# Fitting a nanobody to a helical face of acylphosphatase

An exposed isoleucine stands out from a helix of the target, an acylphosphatase from Methanoregulaceae, and the starting nanobody gathers both framework and loop residues around it. Every structure and binding outcome here comes from prediction rather than measurement.

Target sequence: MKKVLVRVRGRVQGVGFRYFVRDAAMIHGVTGWVKNNPDGSVSVAASGEEGILRDFLQDLWAKDDPIIRVNAMHTEWHDADNPGEGFEIRR

Starting nanobody: EVQLVESGGGLVQPGGSLRLSCAASGFTFSDNKMSWVRQAPGKGLEWIGRIRSDGSADYNPSLKSLVTISRDNSKNTLYLQMNSLRAEDTATYYCAKANGPDSGGSYSGPSSIYWGQGTTVTVSS

Co-folded model of the target and the binder:
């Protein structure tokens, strides 16, 4: 069981990216949250098995999306004992 | 164009069984991981499980005793077998296309997430 904290930069606010992240989390079985940051970046916290999280992170690039554009992603990995419930959009 | 079409929902009595199908087109089904997700009325989405291209599957631990995911790559069809159904399993059930054929690898195909329209299962006497 792992947790990732992710900071995503690019055209990621006001373009449906938080809903895209929630959908990706749901199809991979990842729990956590996503929120917009004041500096225009998006923060994501996600918990799950490492292989599942790596698949989830791959989807976050939103390759081929006509509007969302991810330019950079900073990821921090942590050990986790207990997943939360669901995946929420904060704020 | 990627299309996912669920079928097989309906009314079933508590304790009953039901098999849902998801017909897939517009991508190389045999190379892709597939997922099942459900949404009970008034509730959020709940992940059921996923199945890799080789047929191995991961399940939501709370549902693992109720469900089996399988695939028939020759028919481009994903299945969800549900047993010992309870009223709380009443939901709309969706199939979804996960990105890439296996975890951990880069994949040059479409990276968008696709959902079916869903099929409704009602568990009621």
């Amino acid at each position: 069981m792992k947790k990732v904290l992710v900071r995503v930069r690019g055209r990621v606010q006001g373009v449906g990216f938080r809903y895209f992240v929630r959908d990706a989390a749901m199809i991979h079985g990842v729990t956590g949250w996503v929120k917009n940051n004041p500096d225009g970046s998006v923060s994501v916290a996600a918990s799950g098995e490492e292989g599942i999280l790596r698949d989830f992170l791959q989807d976050l690039w939103a390759k081929d999306d006509p509007i969302i554009r991810v330019n950079a992603m900073h990821t921090e990995w942590h050990d986790a004992d207990n997943p939360g419930e669901g995946f929420e959009i904060r704020r | 164009e990627v299309q996912l079409v669920e079928s097989g929902g309906g009314l079933v009595q508590p304790g009953g069984s039901l098999r849902l199908s998801c017909a897939a087109s517009g991508f190389t089904f045999s190379d892709n991981k597939m997922s099942w997700v459900r949404q009970a009325p008034g509730k959020g989405l709940e992940w059921i499980g996923r199945i890799r291209s080789d047929g191995s599957a991961d399940y939501n631990p709370s549902l693992k005793s109720l469900v089996t995911i399988s695939r028939d790559n020759s028919k481009n069809t994903l299945y969800l077998q549900m047993n010992s159904l309870r009223a709380e399993d009443t939901a709309t059930y969706y199939c979804a296309k996960a990105n890439g054929p296996d975890s951990g690898g880069s994949y040059s195909g479409p990276s968008s997430i696709y959902w079916g329209q869903g099929t409704t299962v009602t568990v009621s006497s």

Numbering runs sequentially along each chain, and all mutations are in the binder. That isoleucine, target Ile27, touches binder Ser35, Ala96, Ile113 and Trp115, while its backbone hydrogen-bonds to binder Ser35 and Trp47. In a more polar patch, target Asp55 meets binder Lys33 and Arg50.

## 1. p.Ser103Asp

The mutation p.Ser103Asp is predicted to make the nanobody bind worse. Ser103, in CDR3, has no steady target contact, and the aspartate variant cannot be placed reliably. Repulsion from this acidic site is possible, but the contacts offer no explanation. The start remains the current lead.

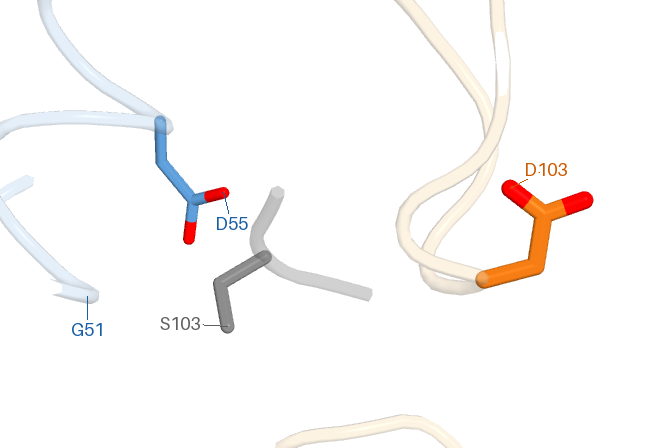
The p.Ser103Asp variant is laid onto the earlier pose near target Gly51 and Asp55, with the old side chain gray, the new one orange and target residues blue. The close-ups each come from a single predicted structure, whose polar contacts are dashed; the text counts only contacts that most of the models share.

## 2. p.Arg50Tyr

For p.Arg50Tyr, predicted binding improves greatly over the current lead. In CDR2, Arg50 lies against target Ile52 and forms a salt bridge with Asp55. Tyrosine hydrogen-bonds to that aspartate and rests against target His28, Ile52 and Asp55, so its ring probably adds a close fit while keeping a polar anchor. The pose shifts: binder Ser111 reaches target Phe20, while binder Lys33 and Ala96 lose their original packing. This becomes the current lead.

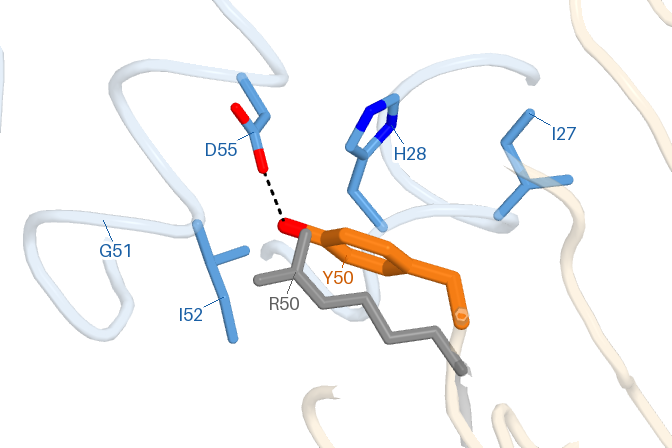
Here p.Arg50Tyr is shown with target His28, Ile52 and Asp55.

## 3. p.Pro101Asp + p.Ser111Leu

With p.Pro101Asp + p.Ser111Leu, computed binding comes out far weaker than for the current lead. In CDR3, residue 101 only grazes target Asp64 either way. Ser111 hydrogen-bonds to target Asp65 through backbone and side chain; leucine loses those bonds, keeps target Phe20 and adds Ile68. The lost bonds or the added negative charge could be responsible, and neither mutation is kept.

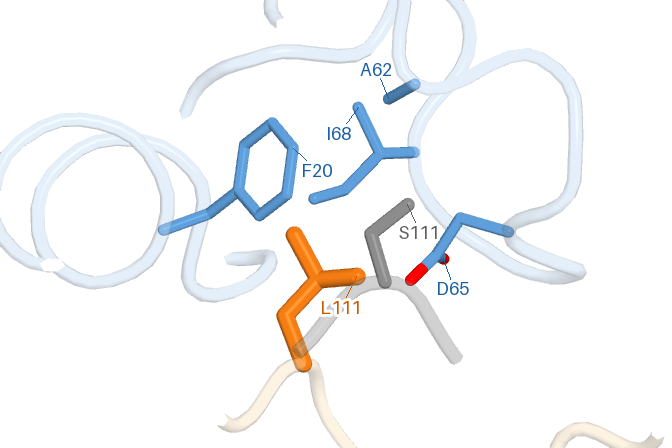
The p.Ser111Leu site appears with target Phe20, Asp65 and Ile68.

## 4. p.Tyr50Thr + p.Ala98Trp

When p.Tyr50Thr + p.Ala98Trp is introduced into the current lead, modelled binding declines sharply. No dependable pose emerges. Threonine is probably too short to replace the tyrosine's contacts, and tryptophan may crowd the spot where CDR3 Ala98 brushes target Ile27 and Asp59. Both are dropped.

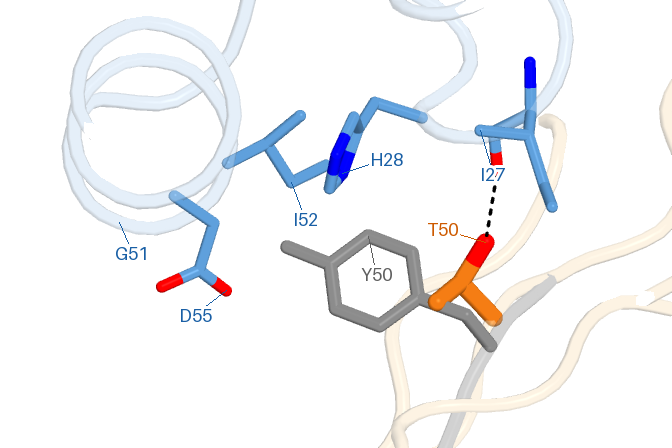
This view shows p.Tyr50Thr beside target His28, Ile52 and Asp55.

## 5. p.Lys33Tyr + p.Ile113Tyr

Against the current lead, p.Lys33Tyr + p.Ile113Tyr is predicted to give a much poorer binder. In CDR1, Lys33 hydrogen-bonds to target His28 and pairs with Asp59, while CDR3 Ile113 sits against target Asp23 and Ile27. The candidate has no reliable pose, so lost charge and excess bulk are only plausible causes. The lead stands.

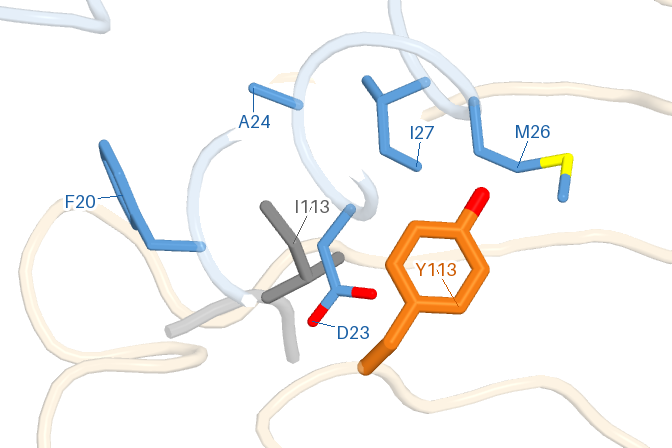
The p.Ile113Tyr site is drawn with target Phe20, Asp23 and Ile27.

## 6. p.Tyr50Arg + p.Pro110Gly

The pair p.Tyr50Arg + p.Pro110Gly is expected to make the nanobody bind worse. Arginine restores the salt bridge to target Asp55 but gives up the ring's packing against His28 and Asp55. In CDR3, Pro110 skims target Asp65 and Pro66, and glycine skims more of that loop. New contacts from binder Ala98, Tyr107 and Ile113 apparently do not compensate, and the pair is discarded.

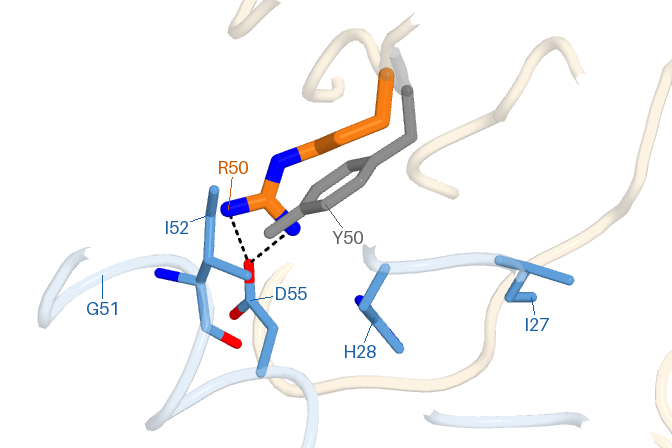
Here p.Tyr50Arg appears with target His28, Ile52 and Asp55.

## 7. p.Tyr50Lys

For p.Tyr50Lys, predicted binding deteriorates greatly versus the current lead. Lysine hydrogen-bonds to target His28 and pairs with Asp55, but the tyrosine's packing disappears. Binder Ala98 gains target Ile27, while binder Ser111 leaves target Phe20. Polar bonds alone seem a poor substitute for the ring, and Tyr50 stays.

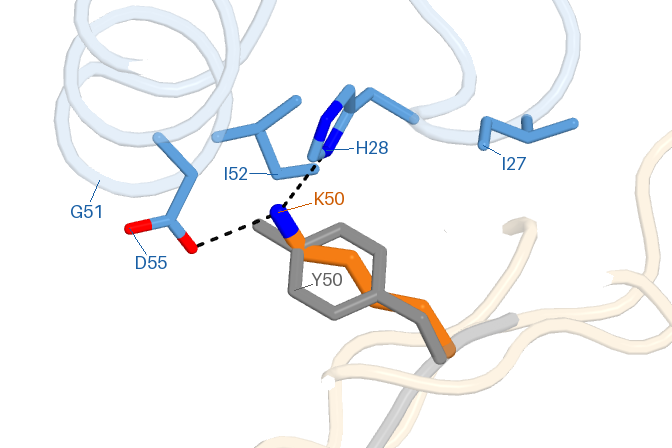
The p.Tyr50Lys site is shown among target His28, Ile52 and Asp55.

## 8. p.Ser35Gln

With p.Ser35Gln, modelled binding comes out far weaker. In CDR1, Ser35 nestles against target Ile27 and hydrogen-bonds to its backbone. The glutamine variant finds no convincing pose, probably because so close an approach leaves little room for a longer side chain. Serine is retained.

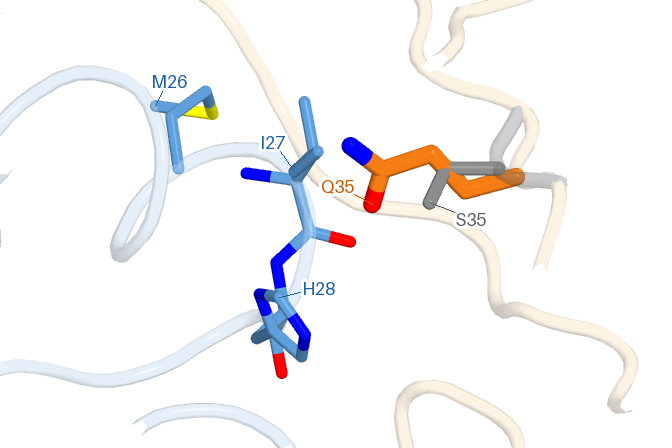
The p.Ser35Gln variant is laid onto the earlier pose beside target Met26, Ile27 and His28.

## 9. p.Ser112Arg

When p.Ser112Arg enters the current lead, predicted binding improves. Ser112, in CDR3, hardly reaches target Phe20. Arginine lies against target Phe20, Asp65 and Ile68, forms a salt bridge with Asp65 and hydrogen-bonds to the backbone of Val15, though binder Ser111 loses its Phe20 contact. A long aliphatic stem with a charged tip seems to suit this mixed surface. The mutation is carried forward.

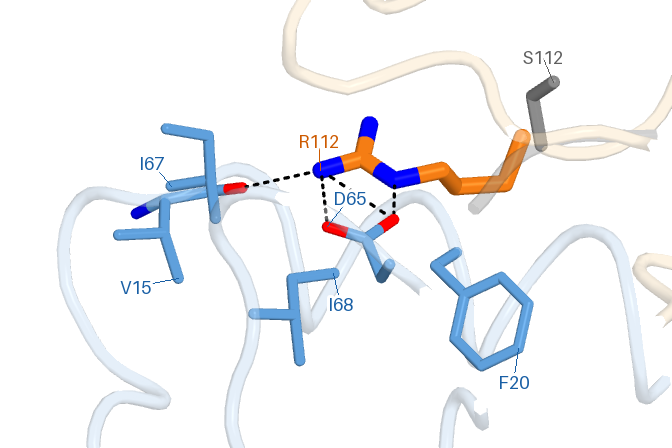
This view shows p.Ser112Arg with target Val15, Phe20, Asp65 and Ile68.

## 10. p.Gly100Lys + p.Tyr107Ile

Against the current lead, p.Gly100Lys + p.Tyr107Ile is predicted to give a poorer binder. In CDR3, residue 100 makes no steady contact in either form, and isoleucine loses Tyr107's packing against target Pro66 and Ile67. The pose shifts, loosening the contacts of binder Trp47 and Arg112. Either mutation could have reshaped the loop, and neither is kept.

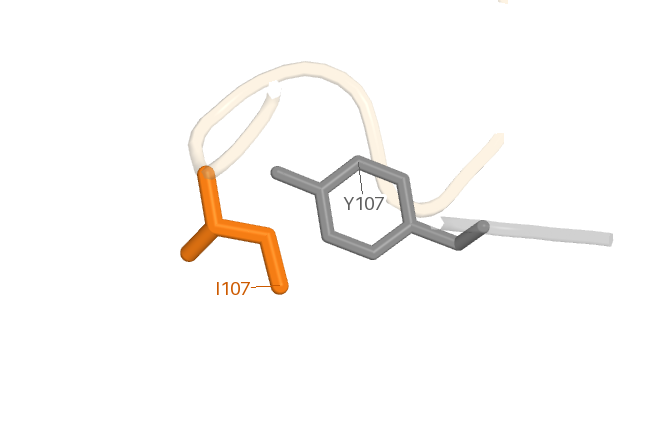
The p.Tyr107Ile site is shown with the old binder laid onto the new pose and no target residue close enough to draw.

## 11. p.Asn99Pro

The mutation p.Asn99Pro is computed to make the nanobody bind better. In CDR3, Asn99 touches target Phe20; proline keeps that contact and adds Asp59. Its ring may also steady the loop. Binder Tyr107 loses its packing against target Pro66, as does binder Arg112 against target Asp65 and Ile68, yet this becomes the current lead.

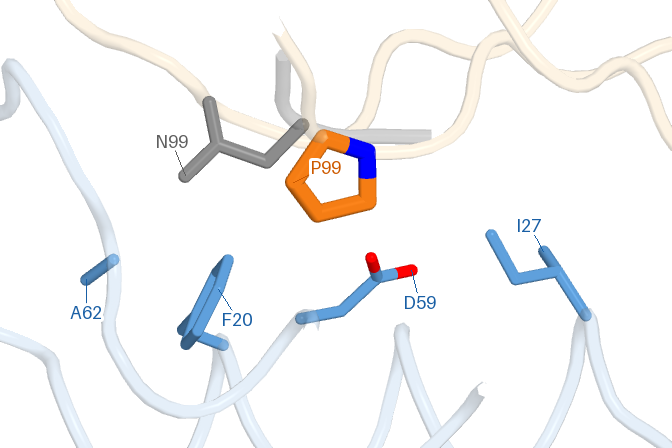
Here p.Asn99Pro is drawn with target Phe20, Ile27 and Asp59.

## 12. p.Arg52Lys + p.Ile113Trp

For p.Arg52Lys + p.Ile113Trp, predicted binding deteriorates sharply. In CDR2, lysine preserves Arg52's salt bridge to target Asp55. Ile113 now fits against target Phe20, Asp23, Ala24 and Ile27, whereas tryptophan keeps only Asp23 and Ile27. Binder Lys33, Val37 and Pro99 also lose packing. The bulky indole is the likelier cause, although it is not tested alone. The lead is unchanged.

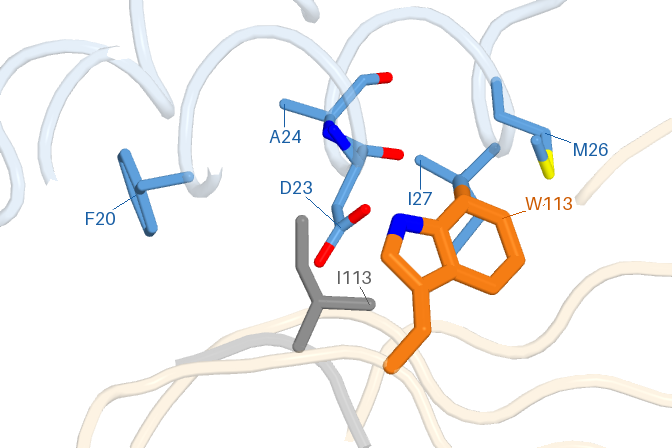
The p.Ile113Trp site appears with target Phe20, Asp23, Ala24 and Ile27.

## 13. p.Tyr50Lys + p.Ile113Asn

With p.Tyr50Lys + p.Ile113Asn, computed binding comes out far weaker. Lysine again trades the ring's packing for polar bonds to target His28 and Asp55, asparagine holds none of Ile113's contacts, and the pose shifts. Both mutations probably remove useful nonpolar surface, and both are dropped.

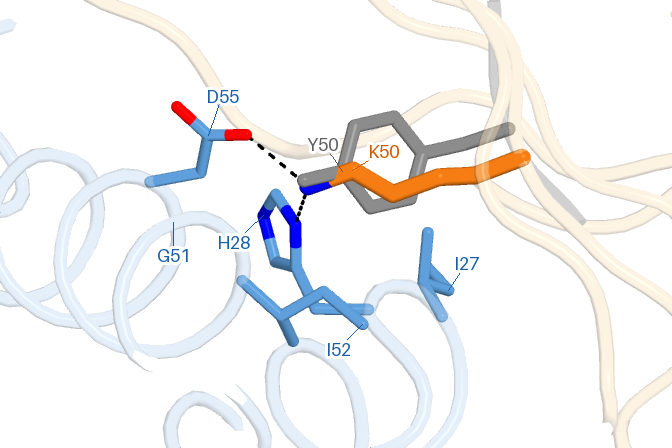
This view shows p.Tyr50Lys near target His28, Ile52 and Asp55.

## 14. p.Tyr50Arg

When p.Tyr50Arg alone is introduced into the current lead, modelled binding declines steeply. Arginine pairs with target Asp55 but lacks the tyrosine's packing against His28, Ile52 and Asp55, and binder Lys33 loses its hydrogen bond to target His28. Shape again appears to matter more here than charge, and tyrosine stays.

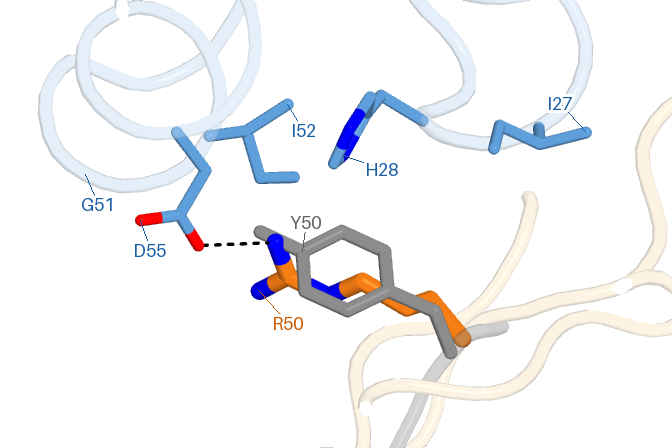
The p.Tyr50Arg site is drawn beside target His28, Ile52 and Asp55.

## 15. p.Ala98Arg

Against the current lead, p.Ala98Arg is predicted to give a much poorer binder. Where alanine makes only glancing contact, arginine presses against target Phe20, Ile27 and Asp59 and forms a salt bridge with the last. However, the pose shifts: binder Val37 and Leu45 leave target Met26, and binder Lys33 stops packing against target His28. The long side chain may lever the framework away, and alanine is retained.

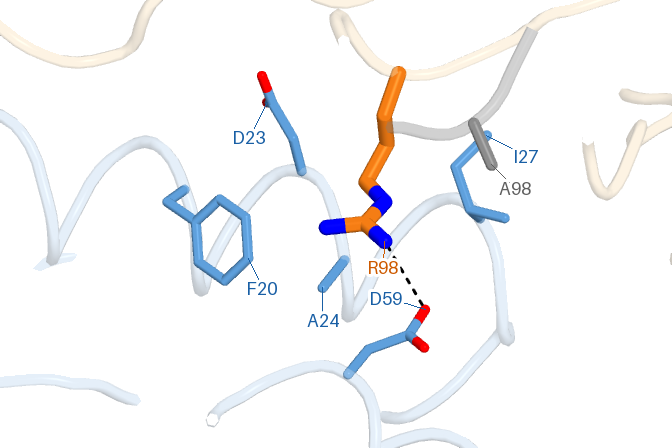
Here p.Ala98Arg appears with target Phe20, Ile27 and Asp59, the old binder laid onto the new pose.

## 16. p.Lys33Arg + p.Tyr107Ser

The pair p.Lys33Arg + p.Tyr107Ser is predicted to make the nanobody bind better. Arginine keeps the lysine's hydrogen bond to target His28 and salt bridge with Asp59, moves its packing from His28 to Asp55, and bonds to the Asp55 backbone. Tyr107 has no steady contact by now, whereas the backbone of Ser107 hydrogen-bonds to target Asp64. The backbones of binder Pro101 and Asp102 also bond to target Gln58, although Asp102 approaches the like charge of target Asp55. The credit cannot be divided, and both mutations are kept.

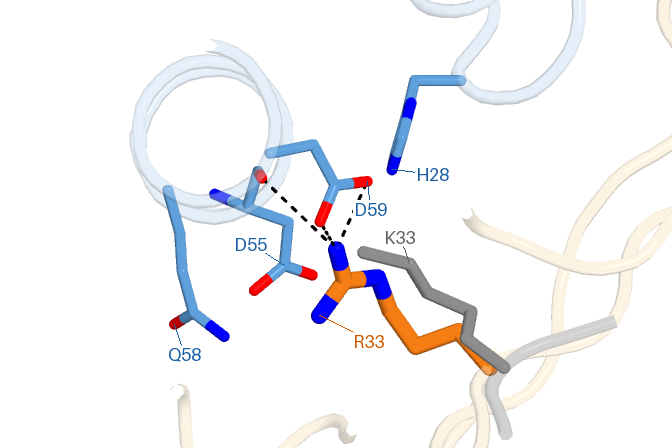
The p.Lys33Arg site is shown with target His28, Asp55, Gln58 and Asp59.

## What this target wants

The best design overall is candidate 16, carrying p.Lys33Arg + p.Arg50Tyr + p.Asn99Pro + p.Tyr107Ser + p.Ser112Arg. It is predicted to bind far better than the start, with a confidently modelled interface.

Final nanobody: EVQLVESGGGLVQPGGSLRLSCAASGFTFSDNRMSWVRQAPGKGLEWIGYIRSDGSADYNPSLKSLVTISRDNSKNTLYLQMNSLRAEDTATYYCAKAPGPDSGGSSSGPSRIYWGQGTTVTVSS

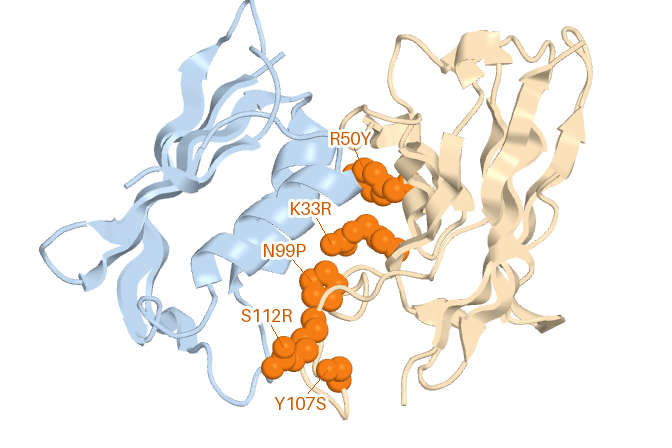
The final complex shows the target in pale blue, the binder in pale orange and the side chains that differ from the start as orange spheres.

The predictions favor a snug, largely nonpolar cradle for target Met26 and Ile27, built from binder Val37, Leu45, Trp47, Ile113 and Trp115, with small residues at 35 and 98. At binder position 50 they favor tyrosine, which both packs and hydrogen-bonds. Positive charge appears well placed at 33 and 52, facing target Asp59 and Asp55. In CDR3, proline at 99 and arginine at 112 each improve predicted binding, although Arg112's contacts do not persist in the final model.

The predictions argue against arginine or lysine at 50, longer side chains at 35 or 98, and aspartate at 103. Aromatic or polar replacements for Ile113 also look unfavorable, though they are tested only alongside other mutations. Even on this acidic surface, a new salt bridge seems a poor trade when it costs the central packing.